# Editing a minibinder against a cupin type-2 domain-containing protein

The target is a bacterial cupin type-2 domain-containing protein.

Target sequence: MKKAELEQVKEFKNSDSCVALEYPLDDKDINAAVIKLDGRYPERGRAVNTDCKEMGYVIEGSGKLVIEDKTVELKKGDVVLIEAGEKYYLEGNLIMFVPCTPAWTPEQHKLVP

Starting minibinder sequence: SMKNYTPRQKEIAEKLRKVIKEMKESGGVGEEDLLFLFNYYFQRLENEGIPKEEIERLVKEFQ

Co-folded model of the target and the binder:
């Protein structure tokens, strides 16, 4: 069993409008962060995870996920699953719990046009 | 030097050093991904207790 407390969170500021609060569980098979967004991520183009699936649970707020050829509305209580290789951007005022499997690494996270 | 760093601090600093080397050798190719990695490891080193000014000096040394 592993536990990480809020005080142990490692903050990563993607931009002025997007902050990730990473929980240091030190596990290769699964990890998670809380994402706080007030704007667009990425600021231009799209992101893609080459290795992991990314699930998002909307804790608070609303927005949209633009993913491949789809636009998906997001509201409090919704769950979305982004598959590896899918190119996306998020836009809105959102707080999300975001588990990834296998564990998210910065090297597998790409920024594309 | 980094002789007072914990093993975790040294690990992150080495990742930052490798990213800086790639940025220098790439001539700007893949710049967005490399900049993302740079910002990620810079902030992770800061999260591990190394002051921003010291990290900036390390970055200059790694260039």
């Amino acid at each position: 069993m592993k536990k990480a407390e809020l005080e142990q969170v490692k903050e990563f500021k993607n931009s002025d409008s997007c902050v990730a609060l990473e929980y240091p569980l030190d596990d290769k098979d699964i990890n998670a962060a809380v994402i706080k967004l007030d704007g667009r991520y990425p600021e231009r183009g799209r992101a893609v995870n080459t290795d992991c699936k990314e699930m998002g649970y909307v804790i608070e707020g609303s927005g949209k996920l633009v993913i491949e050829d789809k636009t998906v509305e997001l509201k409090k209580g919704d769950v979305v699953l982004i598959e590896a290789g899918e190119k996306y951007y998020l836009e809105g005022n959102l707080i999300m719990f975001v588990p990834c499997t296998p564990a998210w690494t910065p090297e597998q996270h790409k920024l594309v046009p | 030097s980094m002789k007072n760093y914990t093993p975790r601090q040294k690990e992150i600093a080495e990742k930052l050093r490798k990213v800086i080397k790639e940025m220098k050798e790439s001539g700007g190719v893949g710049e967005e991904d490399l900049l993302f990695l740079f910002n990620y490891y810079f902030q992770r080193l800061e999260n591990e207790g190394i002051p921003k000014e010291e990290i900036e000096r390390l970055v200059k040394e790694f260039q």

All structures and binding outcomes here are computational predictions, and none has been measured.

## E32->V + L37->N + Y40->L

This variant is predicted to impair binding severely, and the starting design stays. All three edits fall on the binder's second helix. There, Y40 lies against target F12, W104 and P106 and hydrogen-bonds to target E22, while binder L37 rests on target P106 and E107. The variant cannot be placed reliably on the target. Losing tyrosine's ring and hydroxyl is a plausible cause, though the edits cannot be separated.

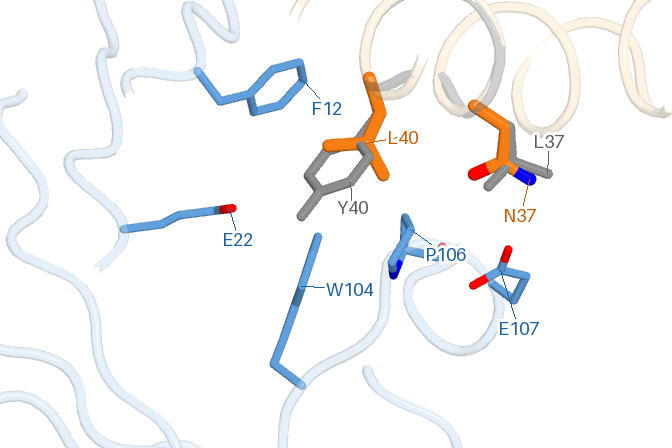
Binder Y40->L + L37->N overlaid on the earlier pose, with old side chains gray, new ones orange, and target F12, E22, W104, P106 and E107 blue. Throughout, dashed lines are the polar contacts of just the one model drawn; the text counts only contacts that most of the models share.

## D33->S + R44->H + R57->E

Together these edits are predicted to improve binding, and all are carried forward. Binder S33 keeps the aspartate's contact with target K110 and its hydrogen bond to the target L111 backbone. Binder R44 only grazes target E22, whereas H44 settles against target F12, a reasonable partner for a flat ring. Position 57, on the third helix, makes no lasting contact.

Elsewhere, binder K15 gains a salt bridge to target E107 and binder E32 meets target L111, while binder F36 and Y41 lose touch with target F12 and P106, respectively. No single edit can take the credit.

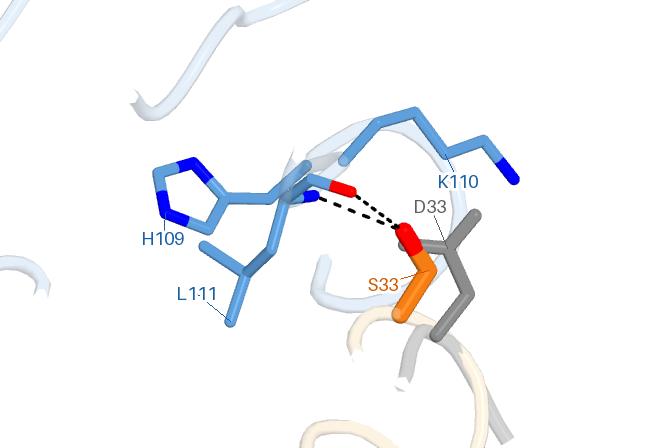
Binder D33->S beside target H109, K110 and L111.

## F36->G + Y40->V + Q43->R

The prediction is a sharply destabilized complex relative to the best design so far, so the edits are dropped. Binder F36 sits among target W104, P106, H109 and L111, and binder Q43 lies along target F12 and K13, hydrogen-bonding to the latter's backbone. No dependable bound arrangement emerges for the variant. Removing two aromatic rings probably strips away much of the nonpolar contact, and glycine may also loosen the helix.

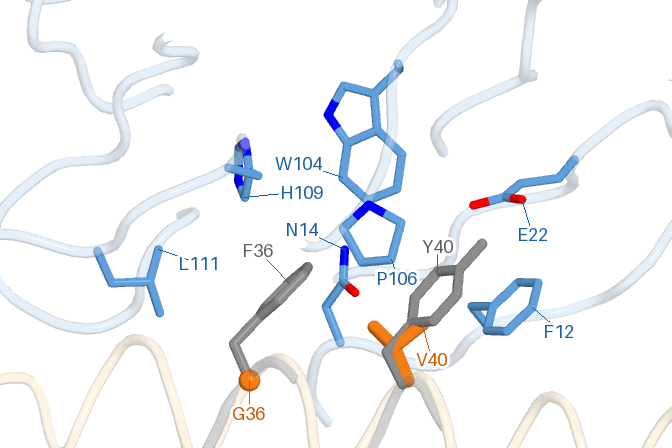
Binder Y40->V + F36->G overlaid on the earlier pose, near target F12, E22, W104, P106, H109 and L111.

## P7->K + A13->L + S33->N

Predicted binding is essentially unchanged, and the variant is not adopted. Binder positions 7 and 13, on the first helix, have no persistent target contact before or after. Binder N33 preserves the hydrogen bond to the target L111 backbone and adds packing against that residue. This suggests that position 33 accepts more than one small polar side chain.

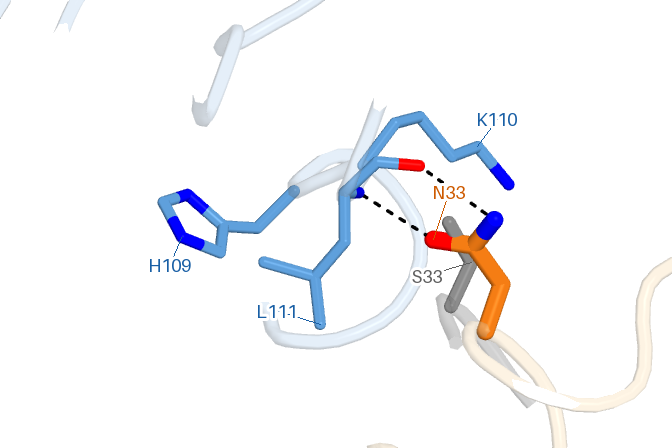
Binder S33->N with target H109, K110 and L111.

## F36->M + L37->R + E48->D

These edits are predicted to leave the complex about as stable as before, so the best design so far stands. Binder M36 retains target P106, H109 and L111 but loses W104. Binder R37 keeps only target P106, and D48 gives up a marginal contact with target K10. Binder Y41 gains packing on target P106 and E107, which may compensate. Methionine and arginine's long carbon stem can apparently cover some of the same surface.

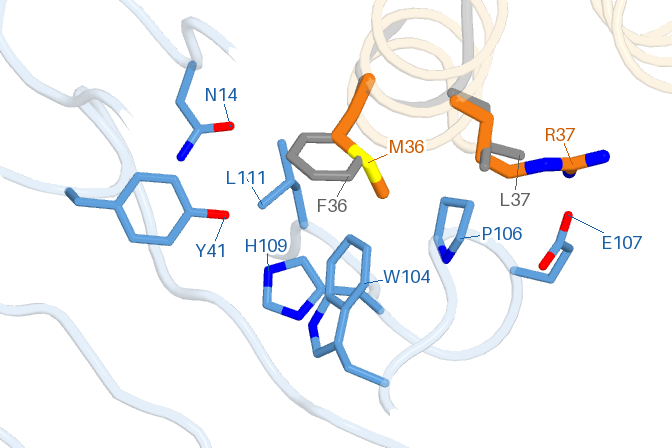
Binder F36->M + L37->R among target W104, P106, E107, H109 and L111.

## F36->W + L37->W + Y41->F

This combination is predicted to impair binding greatly and is discarded. Both tryptophans keep the earlier packing and add hydrogen bonds, W36 to the target's own Y41 and W37 to the target backbone at P106 and H109. Binder F41, lacking a hydroxyl, loses the hydrogen bond to target E107. That loss or the bulk of two indole rings may outweigh the added contacts.

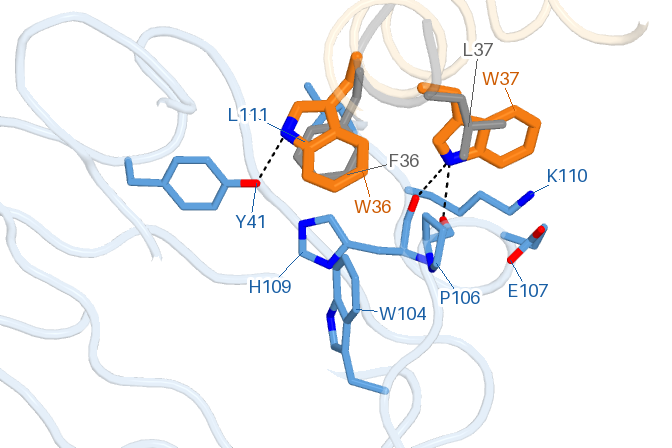
Binder F36->W + L37->W with target Y41, W104, P106, E107 and H109.

## M23->F + S33->N + H44->R

The variant is predicted to destabilize the complex and is set aside. Binder R44 trades histidine's packing on target F12 for a salt bridge with target E22. Binder N33 keeps serine's contacts, and F23 stays off the interface. Since S33->N is tolerated in an earlier variant, suspicion falls on losing histidine or on an indirect effect of phenylalanine in the first helix.

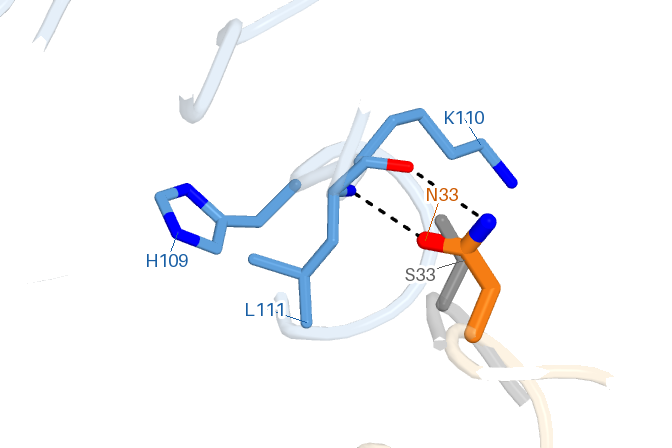
Binder S33->N next to target H109, K110 and L111.

## E32->I + S33->Q + L37->K

A large loss of binding is predicted, and none of the edits is kept. Binder I32 still touches target L111 but cannot form the salt bridge that E32 makes with target R44. Binder K37 only brushes target P106, where leucine covers both P106 and E107, and binder F36 also leaves that proline. An extra hydrogen bond from binder Q33 to the target H109 backbone apparently cannot make up for this.

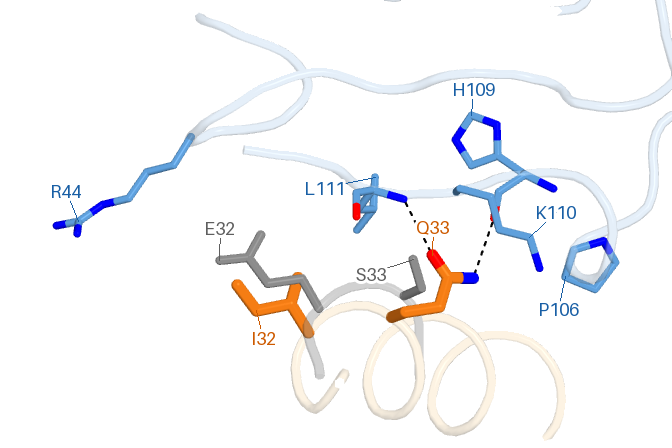
Binder S33->Q + E32->I near target R44, H109, K110 and L111.

## E32->K + L37->H + N47->Y

These substitutions are predicted to destabilize the complex strongly and go no further. Binder K32 loses the salt bridge and puts a positive charge near target R44, while binder R8 approaches target K10, another like-charge pair. Binder H37 adds hydrogen bonds to the target backbone, and Y47 keeps the one to target E11. Repulsion may dominate, along with lost packing of binder F36 on target P106 and binder Q43 on target K13.

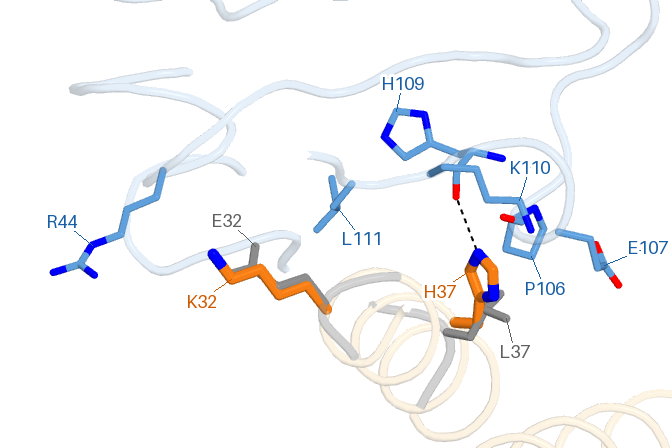
Binder L37->H + E32->K with target R44, P106, E107, H109 and L111.

## S1->Q + V29->A + H44->R

Binding is predicted to be impaired, leaving the best design so far in place. Binder positions 1 and 29 are in loops with no sustained target contact. This time binder R44 lies against target F12, as histidine does, so the contacts do not explain the decline. Both variants restoring arginine fare worse, which hints at a preference for H44 without isolating it.

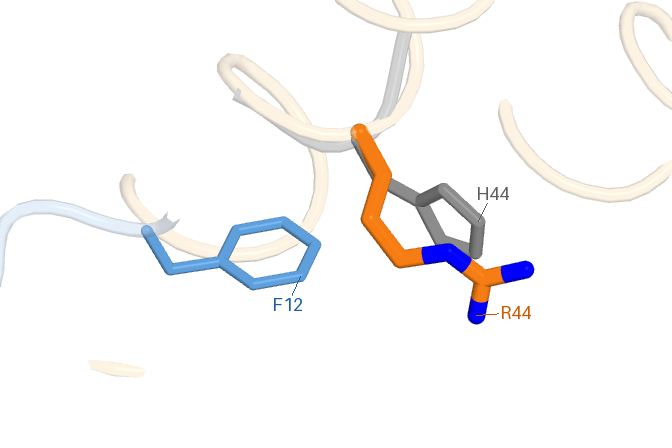
Binder H44->R beside target F12.

## S33->A + F36->I + H44->N

The complex is predicted to be heavily destabilized, and the variant is rejected. Its position on the target is too uncertain to read contacts from. Alanine lacks the hydroxyl with which binder S33 can bond to the target L111 backbone. Branched isoleucine may fit poorly beside target W104 and H109, and asparagine offers target F12 no ring.

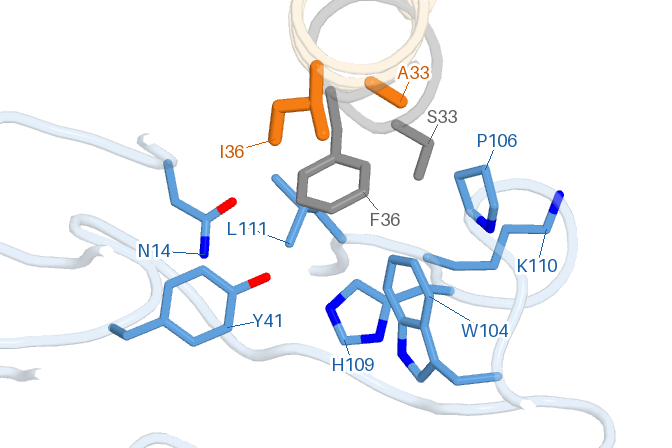
Binder F36->I + S33->A among target W104, P106, H109, K110 and L111.

## L37->E + Y40->N + E48->D

This set is predicted to impair binding drastically and is left behind. No convincing complex is modelled. Binder N40 is probably too short to span target F12, E22, W104 and P106 as tyrosine does, and binder E37 would bring an acid close to target E107. E48->D, already seen in a neutral variant, seems the least likely culprit.

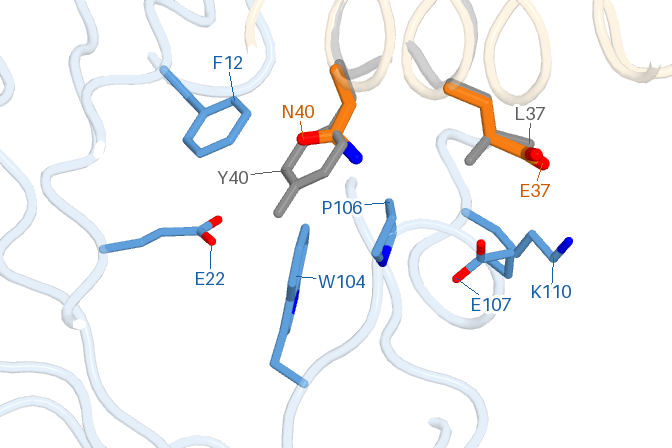
Binder Y40->N + L37->E overlaid on the earlier pose, with target F12, E22, W104, P106 and E107.

## E32->D + Y41->F + Q43->E

The three edits are predicted to destabilize the complex severely, so they are not retained. Each looks conservative, yet the variant finds no reliable placement. Binder D32 has less reach toward target R44, and F41 cannot hydrogen-bond to target E107. Binder E43 lacks the amide donor that probably serves the target K13 backbone. Similar shape seems insufficient to replace these polar contacts.

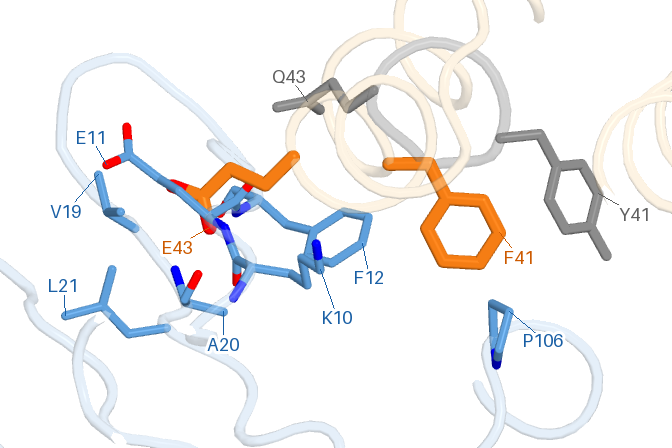
Binder Q43->E + Y41->F overlaid on the earlier pose, near target K10, E11, F12 and P106.

## M23->I + E31->I + I55->V

This variant is predicted to stabilize the complex and becomes the best design so far, with all three edits kept. They lie on the binder's first, second and third helices, respectively, and none holds a contact with the target before or after. The contacts therefore do not explain the gain. Altered packing within the binder might support the binding helix, but that is conjecture.

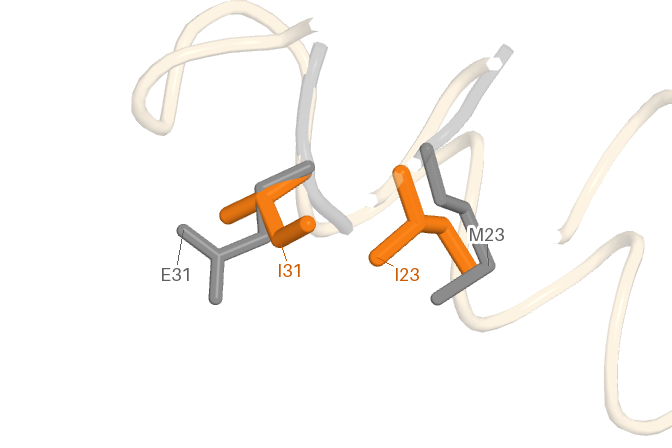
Binder M23->I + E31->I, with no target residue near enough to draw.

## K15->N + F36->A + N47->T

Against the new best design so far, these edits are predicted to impair binding and are dropped. Binder N15 loses the salt bridge to target E107. Binder A36 reaches only target L111, giving up W104, P106 and H109, and binder T47 hydrogen-bonds to target K10 instead of E11. A new salt bridge from binder E48 to target K10 appears too little to offset the losses.

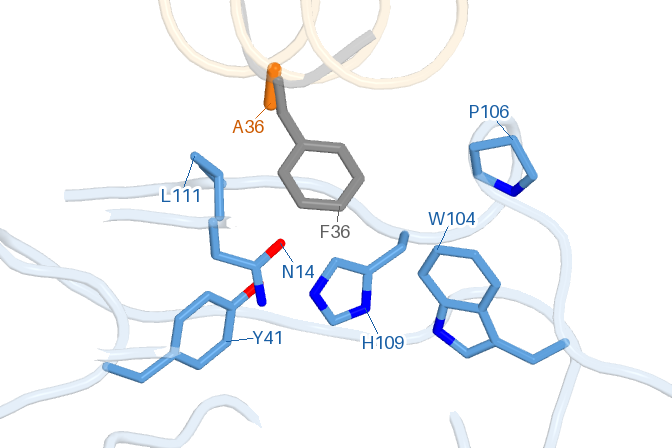
Binder F36->A facing target W104, P106, H109 and L111.

## E32->Q + F36->M + N47->D

A much less stable complex is predicted, and the variant is discarded. Binder Q32 scarcely reaches target L111, M36 loses target W104 and P106, and D47 loses the hydrogen bond to the target E11 backbone. Binder H44 also shifts from target F12 to E22. Because methionine is tolerated in an earlier combination, the other edits are the likelier causes, with aspartate unable to donate a hydrogen bond as asparagine does.

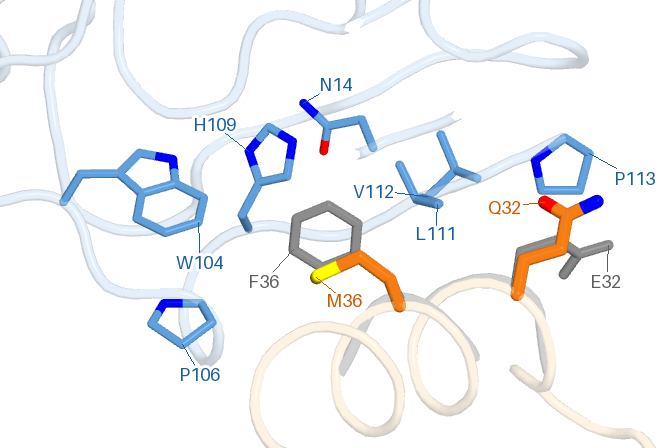
Binder F36->M + E32->Q with target W104, P106, H109 and L111.

## E32->A + N47->R + E48->D

Here binding is predicted to be greatly impaired, and the best design so far is unchanged. The variant has no trustworthy bound model. Alanine would shrink binder position 32's contact with target L111, while binder R47 would place a long, positive side chain beside target K10. Either could contribute.

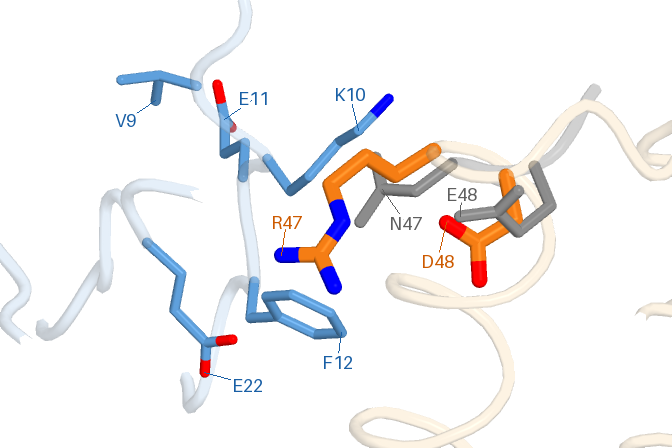
Binder N47->R + E48->D overlaid on the earlier pose, beside target K10, E11, F12 and E22.

## G30->D + S33->D + N47->H

This combination is predicted to destabilize the complex and is not carried forward. Binder D33 keeps serine's contacts, and H47 retains the hydrogen bond to the target E11 backbone while adding packing on E11 and F12. Binder L37 loses target E107, but the contacts otherwise explain little. Replacing the binder's loop glycine, which is off the interface, might strain the entry to the second helix.

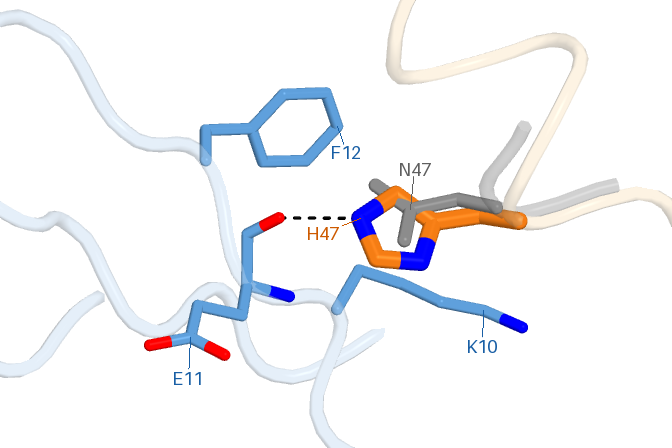
Binder N47->H alongside target K10, E11 and F12.

## The final design: D33->S + R44->H + R57->E + M23->I + E31->I + I55->V

The best design overall is predicted to bind far better than the start, with a confidently modelled interface.

Final sequence: SMKNYTPRQKEIAEKLRKVIKEIKESGGVGIESLLFLFNYYFQHLENEGIPKEEVEELVKEFQ

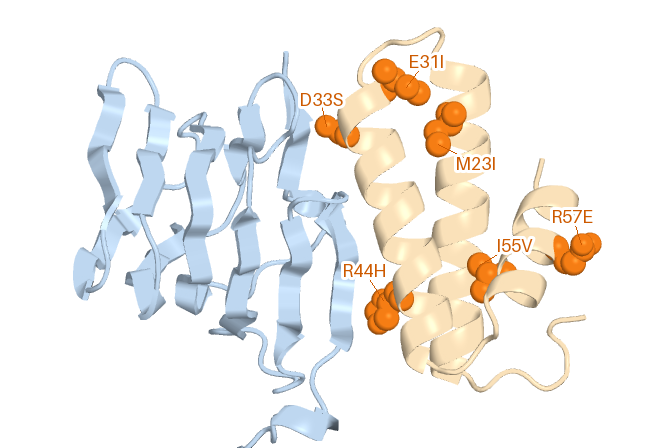
The final complex, with the target pale blue, the binder pale orange and side chains that differ from the start as orange spheres.

## What this target wants from a binder

The predictions favor a helix that lays large, mostly nonpolar side chains across target F12, W104, P106, H109 and L111. Binder Y40 appears central, combining ring packing with a hydrogen bond to target E22, and F36 and L37 extend that surface. Methionine at 36 with arginine at 37 is tolerated in one combination, whereas variants with a tiny residue at 36 or tryptophans at both fare poorly.

Around this center, the predictions favor polar side chains that bond to the target backbone: binder S33 (or asparagine) to L111, Q43 to K13 and N47 to E11. They also favor binder H44 against target F12, binder Y41 and K15 paired with target E107, and binder E32 beside target L111, where it can also approach target R44.

The changes to avoid are replacements of binder E32, Y40, Y41, Q43 or N47, since every variant containing one has weaker predicted binding, although none is tested alone. Like charges near target K10, R44 or E107 also look unfavorable. Added contacts do not reliably improve predicted binding, while edits off the interface can, so the predictions favor preserving this binding face and refining the helices that support it.